The target was a bacterial PfkB family carbohydrate kinase.

Target sequence: MKVLNVGSLNIDHTYQLERIVAPGETITSKQMSVYAGGKGLNQSIAIARAGIEVYHAGKIGIDGQFLIELCNDSGVNSTFIETGVIPTGNAIIQVTSQGQNSIILYPGANRSLDKAWMTKF

Starting minibinder sequence: MTFEELREYFAASDGVNSKEAKEALARLVRERAKELGEDEEEAEKLVREEDFVFYSKKKNIYFILTDF

Here is the predicted structure of the unmutated complex.
Amino acid sequence: MKVLNVGSLNIDHTYQLERIVAPGETITSKQMSVYAGGKGLNQSIAIARAGIEVYHAGKIGIDGQFLIELCNDSGVNSTFIETGVIPTGNAIIQVTSQGQNSIILYPGANRSLDKAWMTKF
Amino acid sequence: MTFEELREYFAASDGVNSKEAKEALARLVRERAKELGEDEEEAEKLVREEDFVFYSKKKNIYFILTDF
Repeated sequence: MKVLNVGSLNIDHTYQLERIVAPGETITSKQMSVYAGGKGLNQSIAIARAGIEVYHAGKIGIDGQFLIELCNDSGVNSTFIETGVIPTGNAIIQVTSQGQNSIILYPGANRSLDKAWMTKF
Repeated sequence: MTFEELREYFAASDGVNSKEAKEALARLVRERAKELGEDEEEAEKLVREEDFVFYSKKKNIYFILTDF
């Protein structure tokens, strides 16, 4: 049984802050962390951990190579993940100690899928 | 290409429709988890939570569309 999961791949930049930054304000974060993200990629990893043969299909930029490494380490086949010139989808995430968040999302390479790319499948 | 355009592409395929394909995949995934000694209910849940699952008879593969 083989599964092909078509879905997003993201790079999440998470900033730990005392408060969400206001218009015109400059604040300093206590910590910034970079995580693999994207609902599509997370689902592929979960399927692989359940012992199912899974391929992830999607697009990243050159900045997303660590997502390929994560796939390989997690048992997700990355054959159908294409690297292009458009940056990997990414999120800027502000998180406070009170659990507030704010998310800026750039779809990036995730939006560059087209019909020609789909013919591979 | 939008998520809707991808859905339309797969809906035009010669595969089993989404409901039947999802049910079949959910059963196969549960059976596989049982063989491996993994959590059967968690494995089945991964599939049942997906909105769009298609089976391609030509390629003998299950397609899942998650999000963009």

Binding was never measured; all structures and outcomes described here are computational predictions.

The first step introduced R32M into helix 2 of the binder, where the arginine grazed target G51. When it came to this substitution, predicted binding got worse, and the starting design remained the parent sequence. The variant could not be placed reliably on the target, a loss that the arginine's marginal contact did not explain.

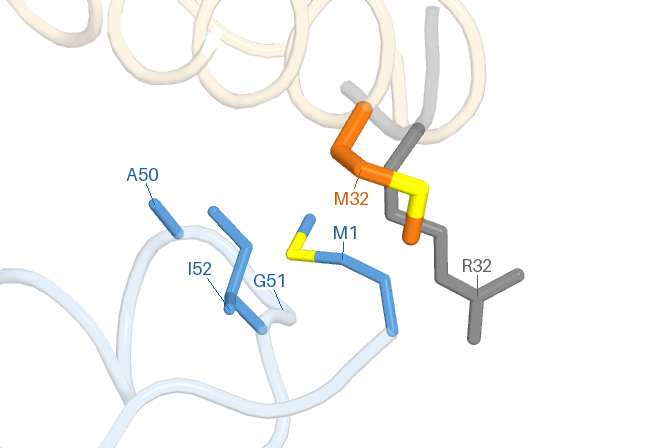
R32M near target M1, A50, G51 and I52, with the old side chain in gray, the new one in orange and target residues in blue. The close-ups each come from a single predicted structure, whose polar contacts are dashed; only those that persist from model to model count as bonds in the text.

Step 2 combined K59L, Y62F, F63Y and D67E. Binder K59 and F63 contacted target F121, Y62 in strand 2 paired with the backbone of target K2 and L4, and D67 brushed target S8 and K39. According to the prediction, the variant bound worse than the parent sequence. Its placement was uncertain, and no single substitution could be blamed.

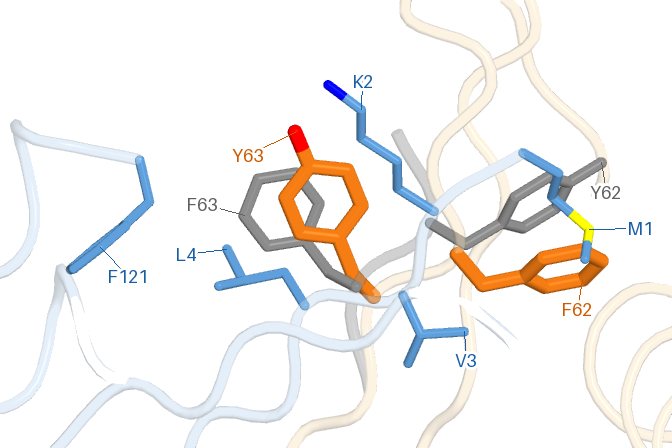
Y62F and F63Y near target M1, K2, V3, L4 and F121.

Step 3 made L28Y and V29L in helix 2, at residues resting on target M1 and I52, respectively. If these substitutions were made, binding would probably be little changed, and they were not kept. Both contacts persisted and Y28 also reached target I52, suggesting room for somewhat larger side chains but no benefit from them.

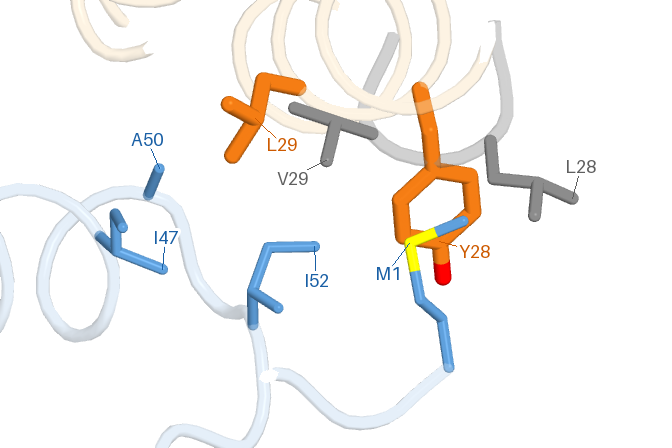
V29L and L28Y near target M1, I47, A50 and I52.

Step 4 paired L28W with Y62W, replacing two residues that lay against target M1. For this pair, the computed consequence was weaker binding. No dependable complex emerged, possibly because two tryptophans crowded the same end of the target strand.

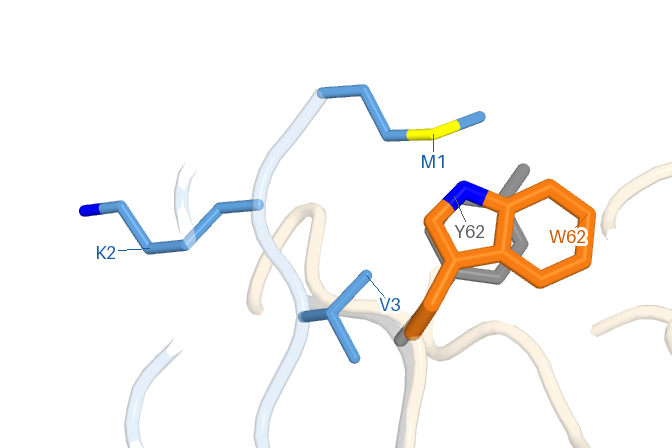
Y62W near target M1, K2 and V3.

Step 5 introduced L6F, where helix 1 met target M118, and G15L, in a loop without steady target contact. Per the model, binding moved upward, and both substitutions entered the parent sequence. F6 still lay on target M118, L15 made no steady contact, and binder D67 gained a hydrogen bond to the backbone of target S8. The ring may have covered the methionine better, but neither substitution was tested alone.

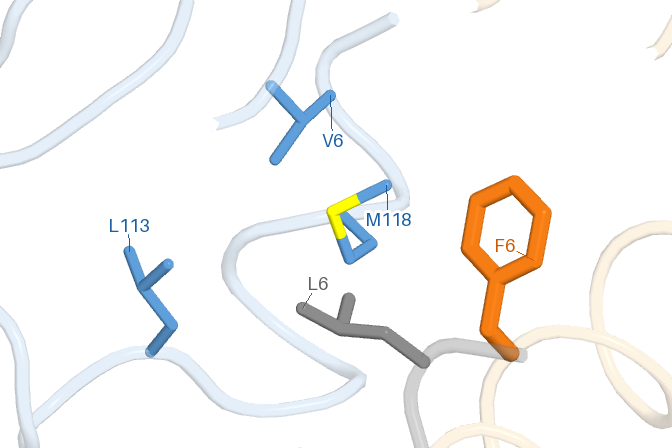
L6F near target V6, L113 and M118.

Step 6 combined M1Y, L25W, R32W and Y62L. Binder M1 contacted target L113 to K115 and M118, L25 touched target V3, R32 hydrogen-bonded to the backbone of target G51, and Y62 paired with the target strand. With this set, predicted binding got much worse. The model found no convincing arrangement, perhaps because several contact regions were disturbed at once.

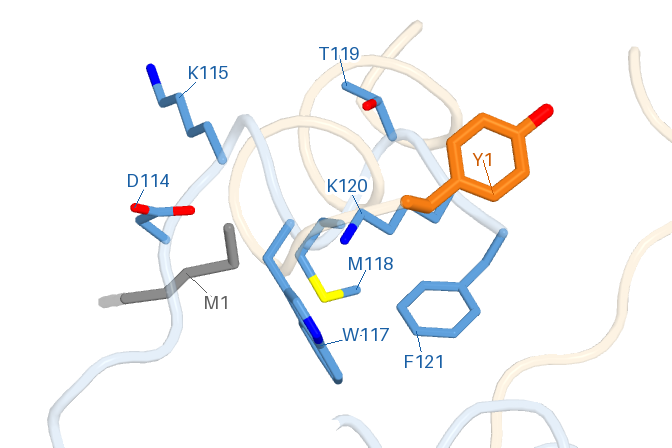
M1Y, overlaid on the parent's pose, near target D114, K115 and M118.

Step 7 made L28W and L36A, at helix 2 leucines touching target M1 and G51, respectively. The variant was predicted to bind worse than the parent sequence. W28 lay against target M1 and I52, while A36 only grazed target A50. Either added bulk or lost packing could have been responsible.

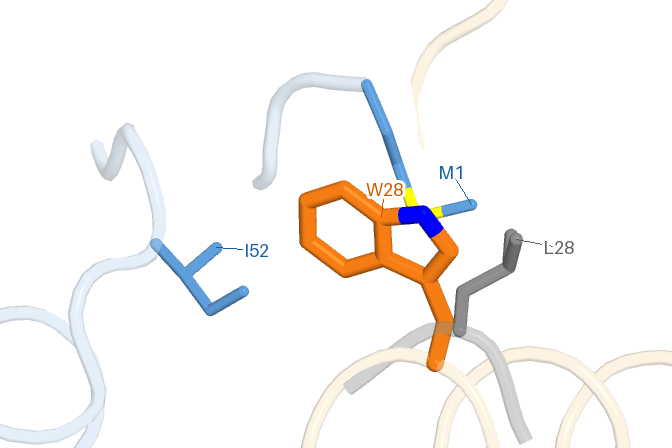
L28W near target M1 and I52.

Step 8 combined F6Y, V29I, E38L and E50D. Binder F6 and V29 rested on target M118 and I52, E38 skimmed target R49 and A50, and E50 hydrogen-bonded to target Q43. Were these changes made, binding would probably stay about the same, so the parent sequence was retained. Y6 and I29 kept their partners, L38 met target A50, and D50 formed a salt bridge with target K39. Binder R48 also approached that lysine, and repulsion may have offset any gain.

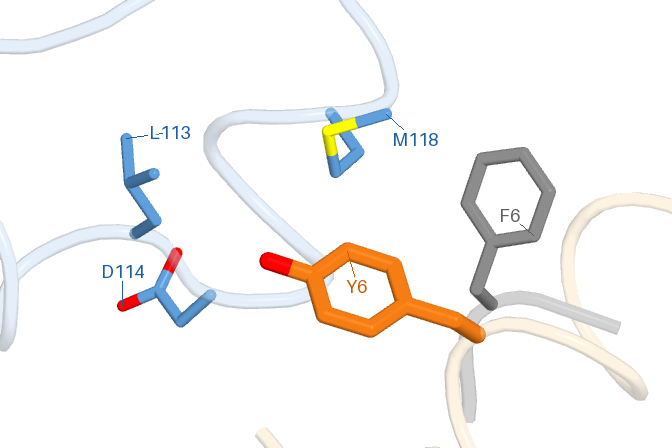
F6Y near target L113, D114 and M118.

Step 9 tested L36A alone, shortening the leucine that lay on target G51. The modelled consequence was that binding held, and the substitution was not adopted. A36 settled against target A50 as nearby contacts rearranged. This tolerance implicated L28W, alone or in combination, in the loss at step 7.

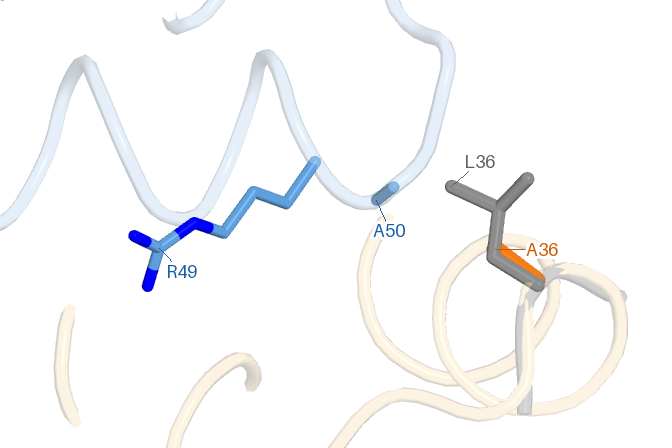
L36A near target R49 and A50, with the old binder overlaid on the new pose.

Step 10 combined L46K, K59L, Y62F and I64V. Binder L46 in helix 3 contacted target Q43 and A46, K59 contacted target F121, and Y62 and I64 paired with target K2, L4 and V6. In the model, binding moved sharply downward from the parent sequence. No reliable placement was obtained; a charge beside nonpolar target A46 was one plausible cause.

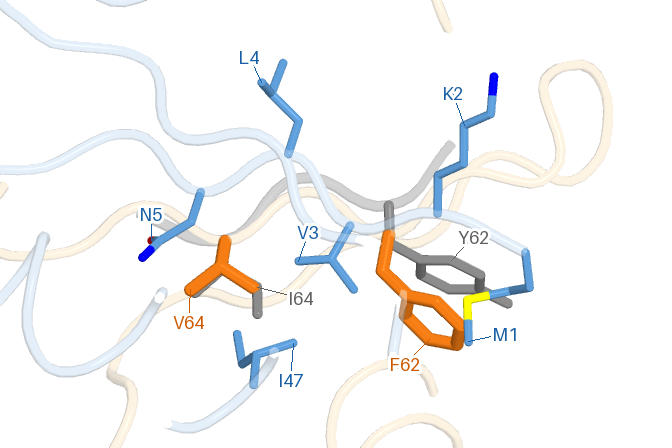
I64V and Y62F near target M1 to N5 and I47.

Step 11 paired Y62F with D67S. Binder Y62 lay on target M1, and loop residue D67 hydrogen-bonded to the backbone and side chain of target S8. When it came to this pair, predicted binding got far worse. F62 preserved the strand pairing and touched target M1 and V3, whereas S67 only brushed target S8 and K39. The lost hydrogen bonds seemed the likelier cause, although D67S was not isolated.

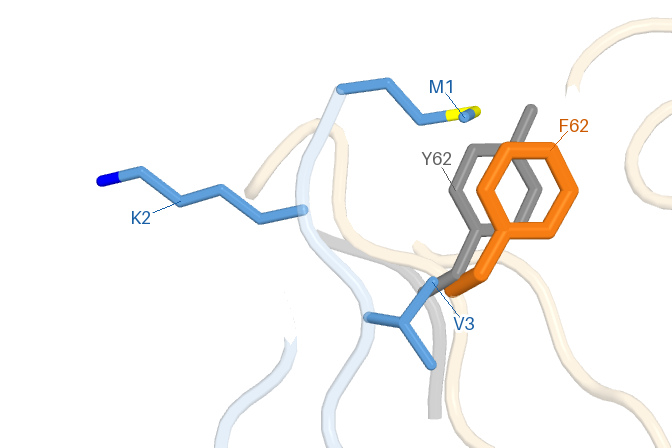
Y62F near target M1, K2 and V3.

Step 12 made L36G and L46K, replacing leucines that rested on target G51 and A46, respectively. According to the prediction, this variant bound far worse than the parent sequence. Its position was unresolved. Glycine may have destabilized helix 2, and lysine again brought charge to a nonpolar contact.

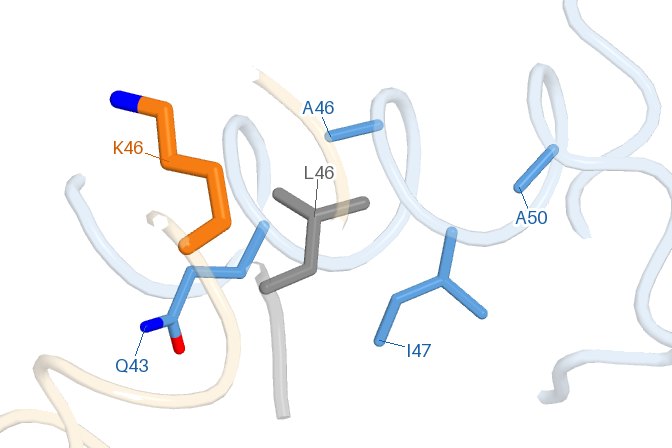
L46K near target Q43, A46, I47 and A50.

Step 13 introduced I64T in strand 2, where isoleucine touched target V3 and N5 and paired with the backbone of target L4 and V6. If this substitution were made, binding would probably be greatly improved, and it was carried forward. T64 kept the pairing and added hydrogen bonds to target N5 and the L4 backbone. The binder also shifted, bringing its R32 and L36 onto target A50. Threonine likely suited the site by retaining a strand-favoring branched shape while offering the asparagine a polar partner.

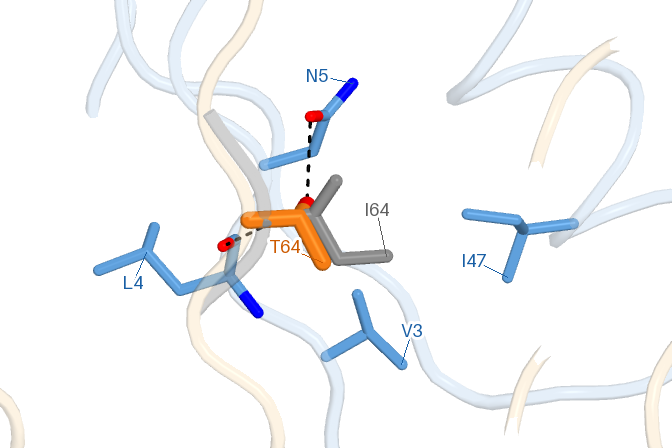
I64T near target V3, L4, N5 and I47.

Step 14 combined L25H, R32A, Y62N and L65K. Binder L25 grazed target V3, R32 lay on target A50 and I52, and Y62 and L65 covered target M1, V3 and V6. The computed consequence of this set was much weaker binding. The complex was poorly defined, plausibly because small or polar residues now faced a hydrophobic surface.

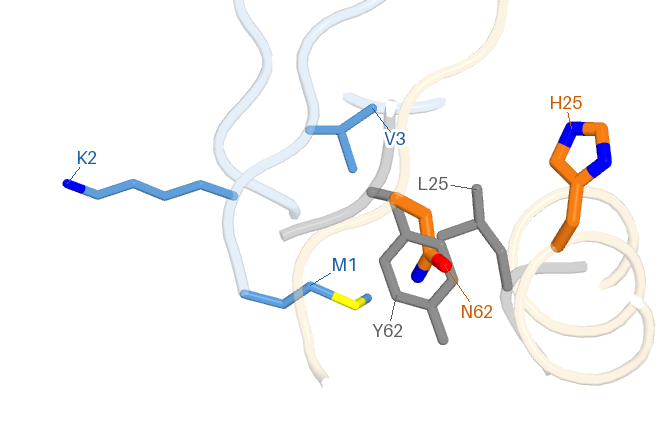
Y62N and L25H near target M1, K2 and V3.

Step 15 made F10N and F68Y. Binder F10 in helix 1 touched target L4, and the terminal F68 touched target V6, L113 and M118. Per the model, binding fell steeply relative to the parent sequence. No trustworthy pose resulted. Loss of hydrophobic packing at position 10 may have contributed, but the two effects were not separated.

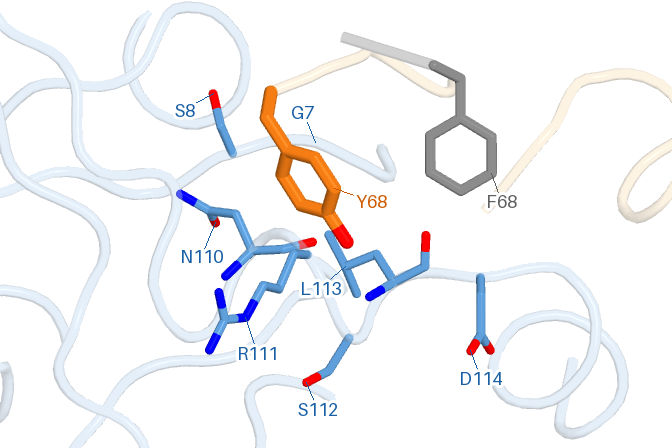
F68Y, overlaid on the parent's pose, near target G7, S8, N110 and L113.

Step 16 paired R32Y with E38L, at residues lying against target A50 and I52 and against target R49, respectively. With these two substitutions, predicted binding got much worse. The binder could not be positioned with confidence. Because E38L had been tolerated in step 8, albeit in another background, suspicion fell on replacing R32.

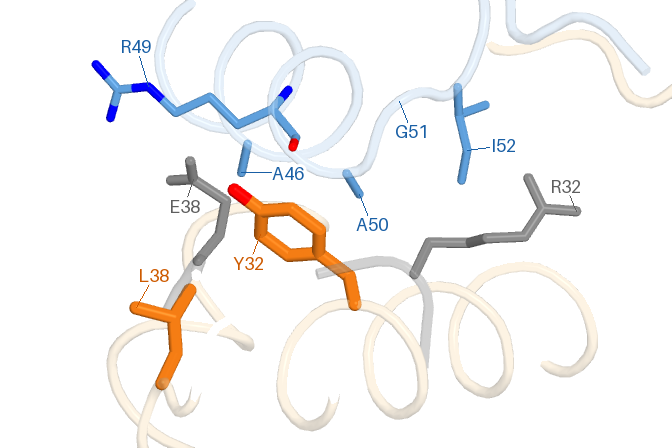
R32Y and E38L, overlaid on the parent's pose, near target A46 and R49 to I52.

Step 17 combined E5S, A43L, F63Y and F68D. Binder E5 had no steady contact, A43 in helix 3 grazed target A46, and F63 and F68 together covered target L4, V6, L113 and M118. The variant was predicted to bind better and became the parent sequence. S5 stayed out of steady contact, L43 reached target A46, R49 and A50, Y63 retained target L4, and D68 hydrogen-bonded to target S8. Binder E38 and E42 gained salt bridges with target R49. Fuller helix packing and new polar contacts may both have helped, though no substitution could be credited individually.

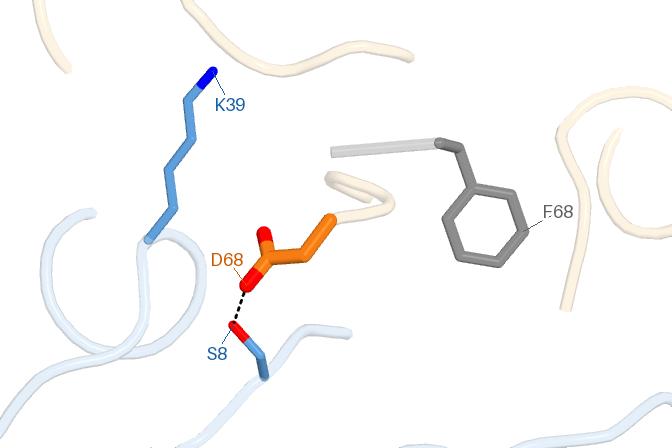
F68D near target S8 and K39, with the old binder overlaid on the new pose.

Step 18 combined D39E, E49K, E50F and Y63A. Binder D39 skimmed target R49, E49 and E50 contacted target Q43, and Y63 rested on target L4. Were these substitutions made, binding would probably be about the same, and they were not kept. F50 spread over target N5, Q43 and I47, while E39, K49 and A63 made only glancing contacts. Binder T66 lost its backbone pairing with target V6, so gains and losses may have cancelled.

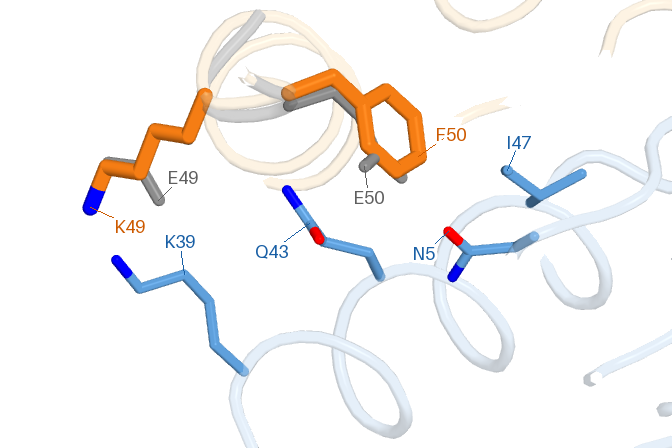
E50F and E49K near target N5, K39, Q43 and I47.

Step 19 made Y9A and Y62F. Binder Y9 lay on target M118 and T119 and hydrogen-bonded to the M118 backbone, while Y62 covered target M1 and V3. The predicted consequence was that binding held, leaving the parent sequence unchanged. A9 retained little contact and F62 reproduced the tyrosine's interactions, suggesting that neither the ring at position 9 nor the hydroxyl at position 62 was essential here.

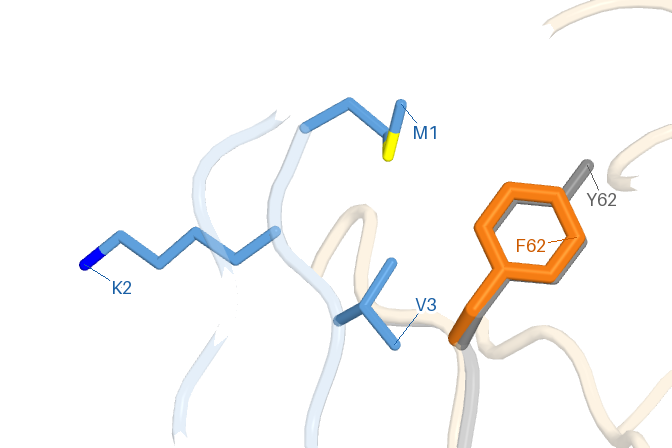
Y62F beside target M1, K2 and V3.

The best design overall came from step 17. It carried E5S, L6F, G15L, A43L, F63Y, I64T and F68D, had a confidently modelled interface, and was predicted to bind far better than the starting design.

Final sequence: MTFESFREYFAASDLVNSKEAKEALARLVRERAKELGEDEEELEKLVREEDFVFYSKKKNIYYTLTDD

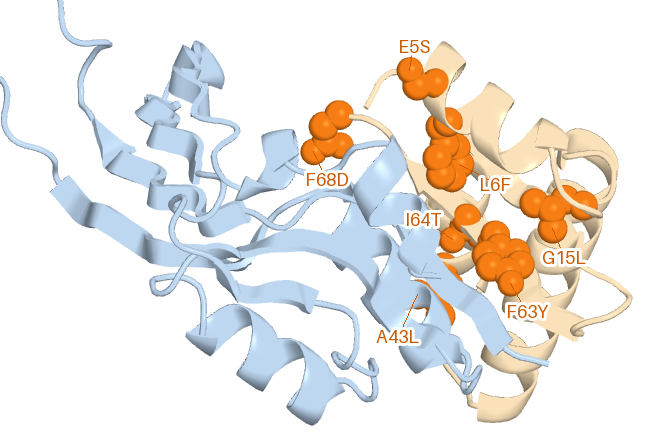
The final complex, with the target in pale blue, the binder in pale orange and side chains that differ from the start as orange spheres.

The predictions favored a binder whose residues 60, 62, 64 and 66 paired, backbone to backbone, with target K2, L4 and V6. The clearest side-chain preference was threonine over isoleucine at binder position 64, hydrogen-bonding to target N5. Around it, the favored designs kept tyrosine or phenylalanine at 62 over target M1 and V3, leucine at 65 on target V6, and hydrophobic residues, including F10, near target M118.

Against the target helix, the predictions favored arginine at binder position 32 beside target A50 and I52, leucines at 43 and 46 on target A46, and glutamates at 38 and 42 facing target R49. An aspartate at 67 or 68 able to hydrogen-bond to target S8 also accompanied gains, while binder positions 9 and 36 tolerated alanine. The predictions argued against replacing R32 and, on evidence from combined substitutions only, against tryptophan at 28, lysine at 46, loss of D67, polar residues at 10 or 65, and tryptophan or nonaromatic residues at 62.